The starting design is a nanobody set against a WYL domain-containing protein from Pirellulaceae. Its three binding loops (CDRs) and part of its framework gather around a helical stretch near the target's C-terminus, while CDR3 also reaches a neighboring strand and loops.

The target sequence is MNRIKSSQQASSRSHAISRVRQQVSKAMRDPDRWVIRITYRDADGVVTDRRVSPTRWKNDYLFRALCTGRGDHRQFDIRRIESIKLDNAADVLMHEGVIKK

The starting nanobody sequence is QVQLVESGGGLVQAGGSLRLSCAASGRTDGILAMGWFRQAQGKEREFVATITWSTGSTYYTNSVKGRFTISRDDATNTVYLQMNSLKPEDTAIYYCAALQRYPLSRSSERYLQIYWGQGTQVTVSS

Computed backbone of the complex, before any changes:
């Protein structure tokens, strides 16, 4: 890997992480309106598509969120989020209401 | 828990109209969205319409756009589905649903769950 390419990737990743942090915080501040939809790569490398309601930060990178369905709280690392979108509660009901429990 | 009671179903001729109502009672704090789903005989339950409680933002399945309107009344915790230009393929049991968030037991953590009404039959004759 070239030094220049590695530096540009590090800067781009830092901006992406900052944007993810802003979106998580926005949903955390207005949880009656917003849920986040994320693609998330876990420690085993498995990518999942999830809707979660962020509740609190643990540190600069880790937050806890309520997962839809079972009501489980889980910890997420913003560095492992590959995409993020704010969804409103009606969108959550639309998608989750057709999934078998 | 929240309790959801649907009303307004029945038999109507094609081209006619019906208005469904769903009143939420019991524990109604923390309702984030309400909506309507339907299940025709021999088919899986499908989405019809949802509304975000705080903002009024709505979603509709494509087959009902322009014909059905979801609305809410905050004062009575009631959601409505106005159904116009009804077709035989709209025949189904219509279920009210609510997405609710509230604190679990003694922790500051929250619970996020969908609750369902008993359903109301809509039959559209040709």
């Amino acid at each position: 890997m070239n030094r220049i390419k590695s530096s540009q990737q590090a800067s781009s990743r830092s901006h992406a992480i900052s944007r993810v942090r802003q979106q998580v915080s926005k949903a955390m501040r207005d949880p009656d309106r917003w849920v986040i939809r994320i693609t998330y790569r876990d420690a085993d490398g498995v990518v999942t598509d999830r809707r979660v309601s962020p509740t609190r930060w643990k540190n600069d990178y880790l937050f806890r969120a309520l997962c839809t369905g079972r009501g489980d709280h889980r910890q997420f690392d913003i560095r492992r989020i590959e995409s993020i979108k704010l969804d409103n509660a009606a969108d959550v009901l639309m998608h989750e209401g057709v999934i078998k429990k | 828990q929240v309790q959801l009671v649907e009303s307004g179903g029945g038999l109507v001729q094609a081209g006619g109209s019906l208005r469904l109502s769903c009143a939420a009672s019991g524990r109604t704090d923390g309702i984030l969205a309400m909506g309507w789903f339907r299940q025709a005989q021999g088919k899986e339950r499908e989405f019809v319409a949802t509304i975000t409680w705080s903002t009024g933002s709505t979603y509709y399945t494509n087959s009902v756009k322009g014909r059905f309107t979801i609305s809410r009344d905050d004062a009575t915790n009631t959601v409505y589905l106005q159904m116009n230009s009804l077709k035989p393929e709209d025949t189904a049991i219509y279920y009210c649903a609510a997405l609710q968030r509230y604190p679990l037991s003694r922790s500051s953590e929250r619970y996020l769950q969908i609750y369902w009404g008993q359903g109301t039959q809509v039959t559209v004759s040709s």

Residues are numbered sequentially along each chain, not by an antibody scheme. Every structure here is computed, and every verdict on binding is a prediction rather than a measurement.

The nanobody's A33, F37, T50, L99 and I114 surround target L93, and its F47 rests on target M94. In CDR3, R101 forms a salt bridge with target D32, and L112 lies across target L66 and T68. Each round makes one or two swaps in the best design so far, called the reference, and is judged against it.

Round 1 makes L99R in CDR3, and the swap is computed to be strongly unfavorable. The leucine sits against target A89, V92 and L93, whereas the arginine variant cannot be placed on the target with confidence. A long, charged side chain probably fits poorly among these nonpolar residues. The starting design remains the reference.

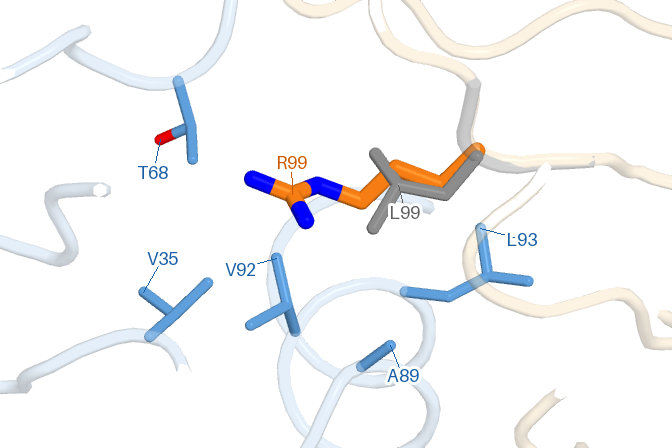
L99R is laid onto the earlier design's pose near target A89, V92 and L93, with the old side chain gray, the new one orange and target residues blue. Each close-up shows one of several predicted models, with close polar atoms joined by dashes; some don't hold up in repeat predictions, and the text doesn't count them.

Round 2 tries L112F, also in CDR3, which is predicted to be harmless but no real help. Phenylalanine keeps the leucine's contacts with target L66 and T68 and extends to target S53. The site appears to have room for a larger hydrophobic group without rewarding it, and leucine stays.

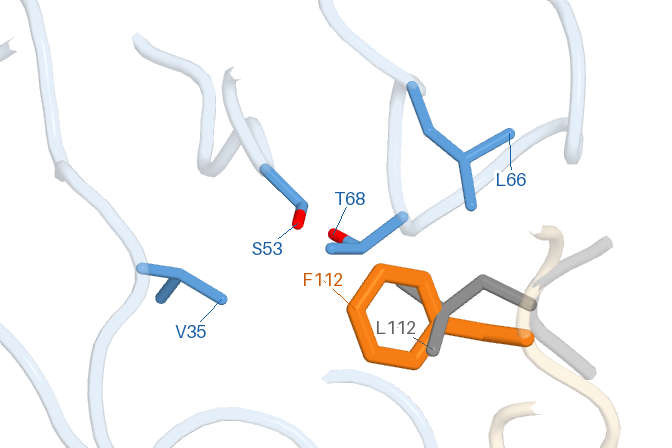
L112F is shown with target V35, S53, L66 and T68.

Round 3 combines T52S+P103R, in CDR2 and CDR3, and the pair is computed to be favorable. T52 donates a hydrogen bond to the backbone of target A90, which the smaller serine only grazes. Neither proline nor arginine at 103 holds a steady target contact. Nearby, the nanobody's A33 moves from target A89 to A90, and its Y59 loses a hydrogen bond to target N88. These contacts do not explain the gain, and neither swap can be credited alone. Both enter the reference.

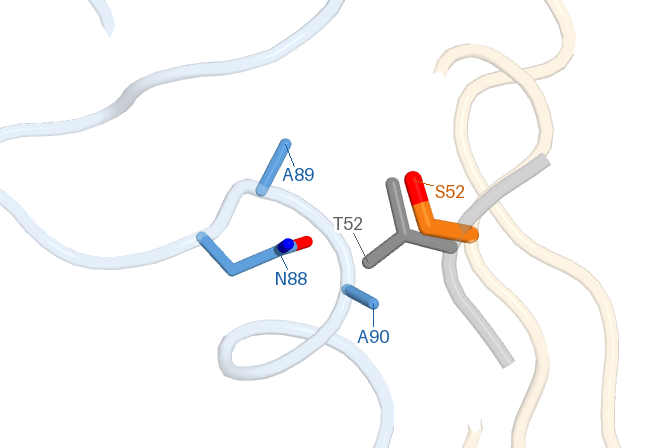
T52S is shown with target N88, A89 and A90.

In round 4, L99Y is predicted to be very harmful. Leucine in the current reference contacts target V92, while tyrosine touches target A89, V92 and L93. Touching more residues is therefore no guarantee of a better fit. Both arginine and tyrosine are larger and more polar than leucine, which suggests a tight, nonpolar space. L99 is kept.

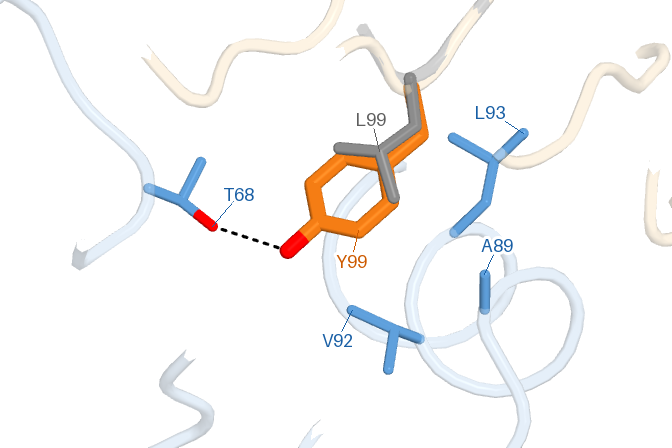
L99Y is shown with target T68, A89, V92 and L93.

Round 5 pairs two CDR3 swaps, E109Q+L112E, with a strongly unfavorable computed result. Glutamine at 109 settles against target H73, which the glutamate only brushes. Glutamate at 112 still lies on target L66 and T68, but brings a charge to a surface that accepts leucine or phenylalanine. The cost of shielding that charge from water is a plausible cause, although the pair does not isolate it. Neither swap is retained.

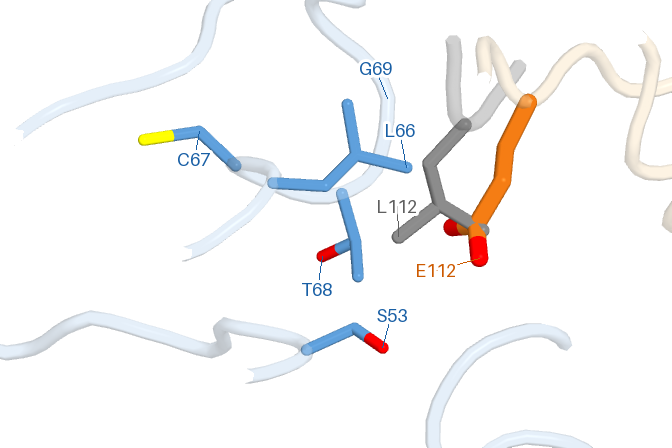
L112E is shown with target S53, L66, C67, T68 and G69.

Round 6 makes L32I in CDR1, and the prediction is that it helps. Leucine leans on target D32, whereas isoleucine rests on target A89 in the helix. Branching closer to the backbone may direct the side chain toward this better-matched, nonpolar partner. The gain comes even though the nanobody's R101 loses a hydrogen bond to target S53. The reference now carries T52S+P103R+L32I.

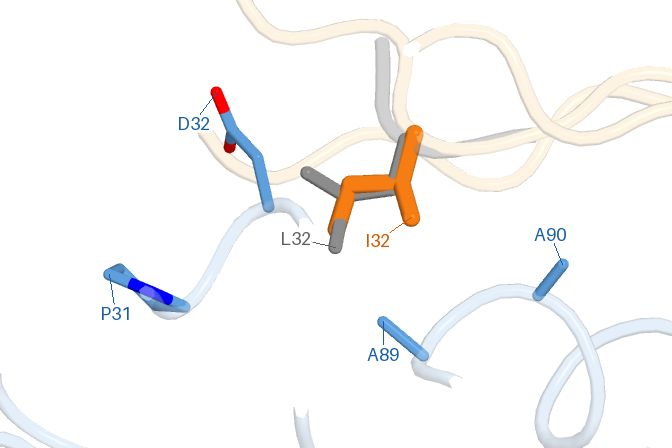
L32I is shown with target P31, D32, A89 and A90.

Round 7 returns to L112F on this new background, where it is computed to be neutral. The ring adds target V35, S53 and V92 to the leucine's partners, target L66 and T68, but a backbone hydrogen bond with target G69 disappears. The nanobody's R101 and R110 also come off target L66, while its E109 gains a salt bridge with target R64. Gains and losses seem to cancel, and the reference is unchanged.

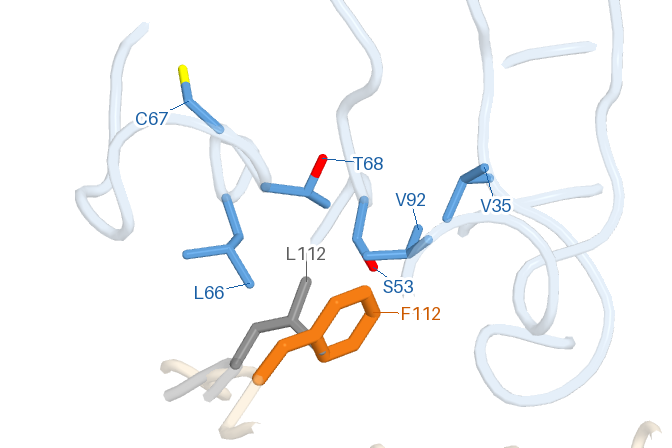
L112F is shown with target V35, S53, L66, C67, T68 and V92.

Round 8 tests I32L+R101N, a combination predicted to be very harmful. Position 32 goes back from target A89 to D32, undoing a helpful swap. Arginine at 101 has a salt bridge with target D32, a hydrogen bond to the backbone of target P31, and contacts with target P31 and L66. The short, neutral asparagine only skims the area. Losing that reach and charge probably adds to the cost of the reversion, but R101N is not tested alone. Both swaps are dropped.

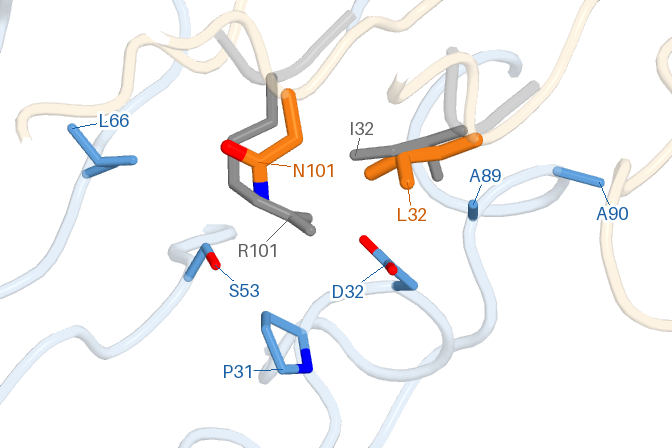
R101N and I32L are shown with target P31, D32, S53, L66, A89 and A90.

In round 9, the CDR3 swap I114K is computed to be unfavorable. Isoleucine covers target L93 and E96. Lysine keeps the contact with target L93 and donates hydrogen bonds to the backbone of target V92 and L93, but forms no salt bridge with target E96. Meanwhile the nanobody's A33 leaves target L93 and its F37 leaves target G97. The new bonds apparently fail to repay the looser packing along the helix, so I114 stays.

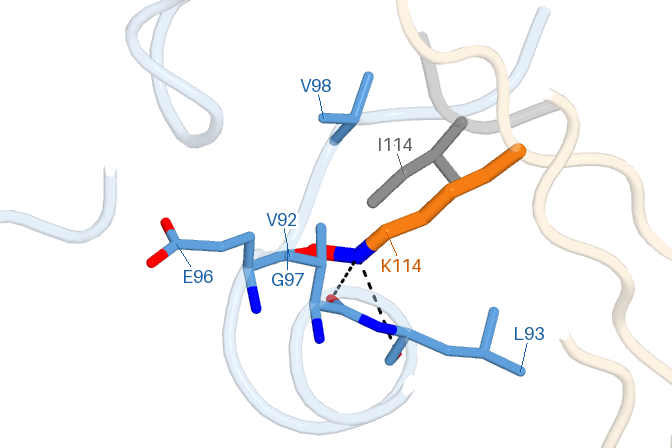
I114K is shown with target V92, L93, E96, G97 and V98.

Round 10 makes A98T in CDR3, with essentially no predicted effect. Both alanine and threonine have only a glancing contact with target L93, so the added hydroxyl and methyl groups probably have little to act on. The swap is not kept.

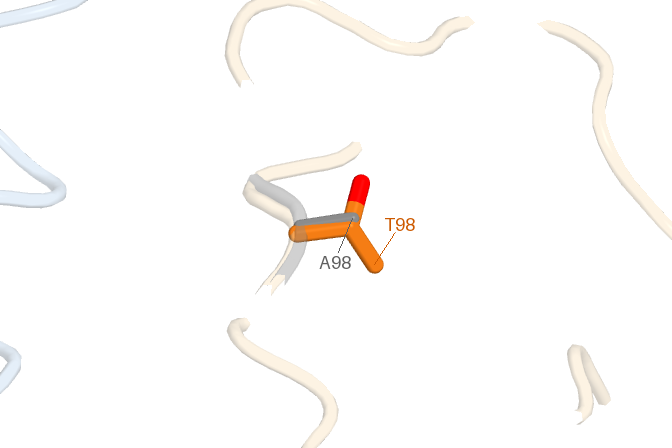
A98T is shown with no target residue close enough to be drawn.

Round 11 joins A33Y+I114K, and the computed outcome is strongly unfavorable. The nanobody adopts a different pose. In CDR1, alanine fits against target A90 and L93, whereas tyrosine lies on target A90 and M94 and hydrogen-bonds to the backbone of target D32 and A90. Lysine gives up the isoleucine's contacts with target L93 and E96 for a bond to the backbone of target M94. The loss exceeds that of I114K alone, suggesting that the bulky ring adds harm of its own. The reference stands.

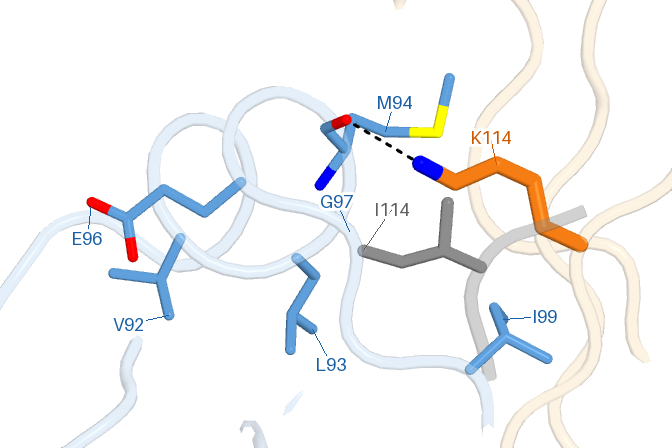
I114K is shown with target V92, L93, M94, E96, G97 and I99.

For round 12 the swap is S52Y in CDR2, which is predicted to be harmful. Where serine just grazes target A90, tyrosine presses on target A90 and D91 and hydrogen-bonds to the latter. However, the nanobody's T50 loses target L93, and its R101 loses both target L66 and the bond to target P31. The ring may win its local contacts by displacing more useful ones. Serine is retained.

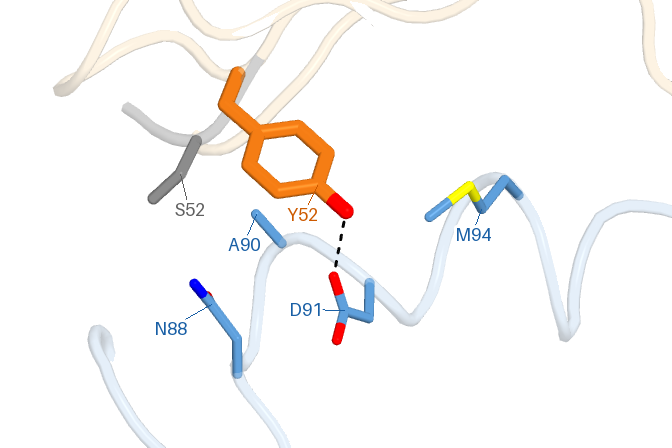
S52Y is shown with target N88, A90, D91 and M94.

Round 13 makes Y111G in CDR3, and this is computed to be highly unfavorable. Tyrosine only brushes target L66 and G71, and glycine still brushes target L66, so direct contacts explain little. Yet the nanobody's L112 loses its backbone bond with target G69, and its R101 leaves target L66. Tyrosine may help hold the shape of CDR3, which a flexible glycine would loosen. Y111 stays.

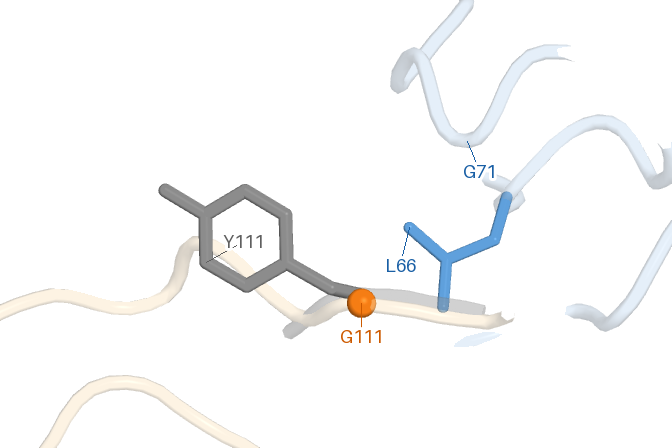
Y111G is shown with target L66 and G71.

In round 14, A33F is predicted to be harmful. Alanine contacts target A90 and L93, but phenylalanine sits on target A89 and A90 and the pose shifts. The nanobody's I32, T50 and Y59 come away from target A89, L93 and M94, respectively. Together with the tyrosine variant, this suggests that the helix passes too close to position 33 to leave room for a ring. Alanine remains.

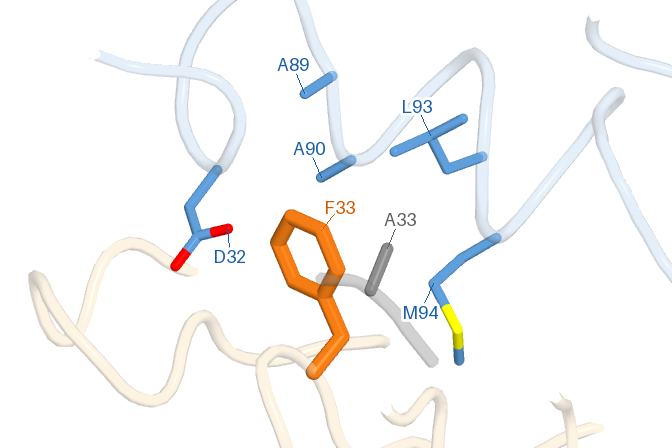
A33F is shown with target D32, A89, A90, L93 and M94.

Round 15 tries M34V in CDR1, a swap predicted to be harmless. Methionine and valine alike make only faint contact with target L93. This position usually points into a nanobody's own core, where another hydrophobic residue may serve. With nothing gained, the reference keeps methionine.

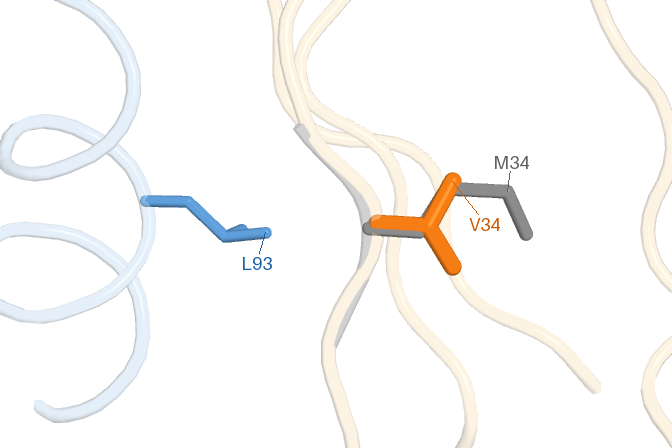
M34V is shown with target L93.

Round 16 combines T55D+E109D, in CDR2 and CDR3, and is computed to make little difference. The nanobody's T55 rests against target R33, while aspartate only skims target R33 and N88 and forms no salt bridge. Neither acid at 109 has a steady partner. A nearby opposite charge does not ensure an ion pair, perhaps because these groups remain exposed to water. Neither swap is carried forward.

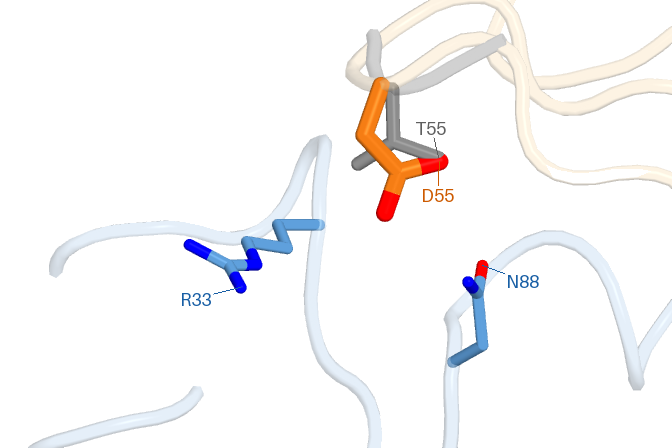
T55D is shown with target R33 and N88.

Round 17 makes Q113N in CDR3, and the predicted effect is neutral. Glutamine lies against target G69, and the shorter asparagine hydrogen-bonds to that residue's backbone. One modest interaction seems to replace another, and Q113 is kept.

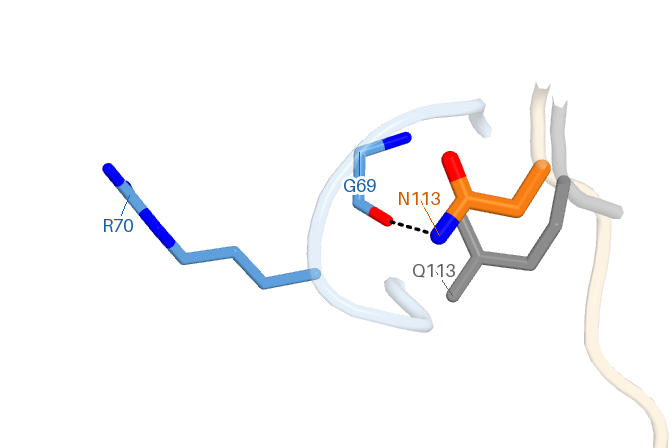
Q113N is shown with target G69 and R70.

Round 18 pairs G35E+I114T, in CDR1 and CDR3, and is predicted to be severely harmful. In the reference, G35 lies just within reach of target L93, and I114 covers target L93 and E96. The variant yields no reliable placement. Glutamate may force bulk and charge beside target L93 while threonine removes nonpolar cover, but their effects cannot be separated. Both are discarded.

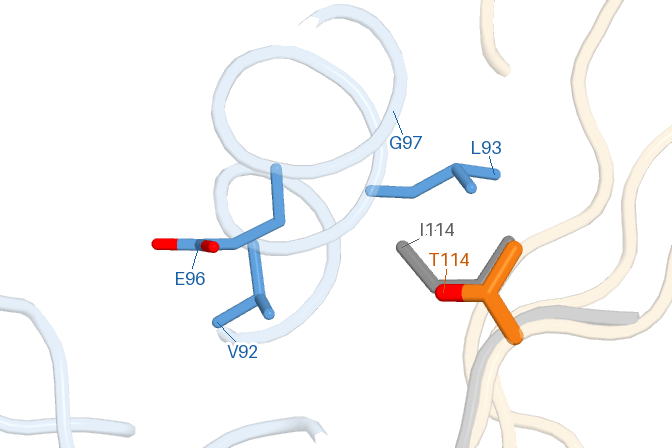
I114T is laid onto the earlier design's pose with target V92, L93, E96 and G97.

The best design overall is the reference from round 6, carrying L32I+T52S+P103R. It is predicted to be far more favorable than the start, and its interface is modelled with confidence.

Its sequence is QVQLVESGGGLVQAGGSLRLSCAASGRTDGIIAMGWFRQAQGKEREFVATISWSTGSTYYTNSVKGRFTISRDDATNTVYLQMNSLKPEDTAIYYCAALQRYRLSRSSERYLQIYWGQGTQVTVSS

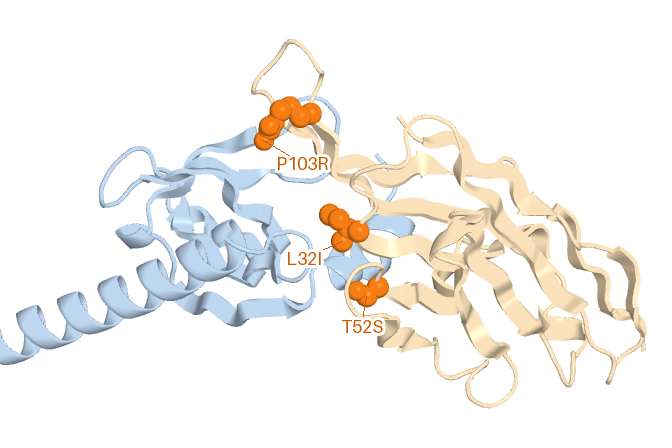
The final complex is shown with the target pale blue, the nanobody pale orange and the side chains that differ from the start as orange spheres.

For this target, the predictions favor a close, largely nonpolar fit around the helix bearing L93 and M94. On the nanobody, that means leucine at 99, isoleucine at 32 and 114, and small residues at 33, 52 and probably 35. The nanobody's F37, F47, T50, Y59 and W116 complete this surface, though no round varies them. Beside the helix, the favored arrangement has R101 reaching target P31 and D32, leucine or phenylalanine at 112 covering target L66 and T68, and Y111 apparently supporting the loop. R103 is kept too, although its own contribution is unknown.

The predictions disfavor rings at nanobody positions 33, 52 and 99, glycine at 111, and charge at 99, 114 and probably 35 and 112. The modest swaps tried at 34, 55, 98, 109 and 113 can be made with little predicted effect. Extra contacts and hydrogen bonds do not by themselves improve predicted binding, especially when they disturb the fit around target L93.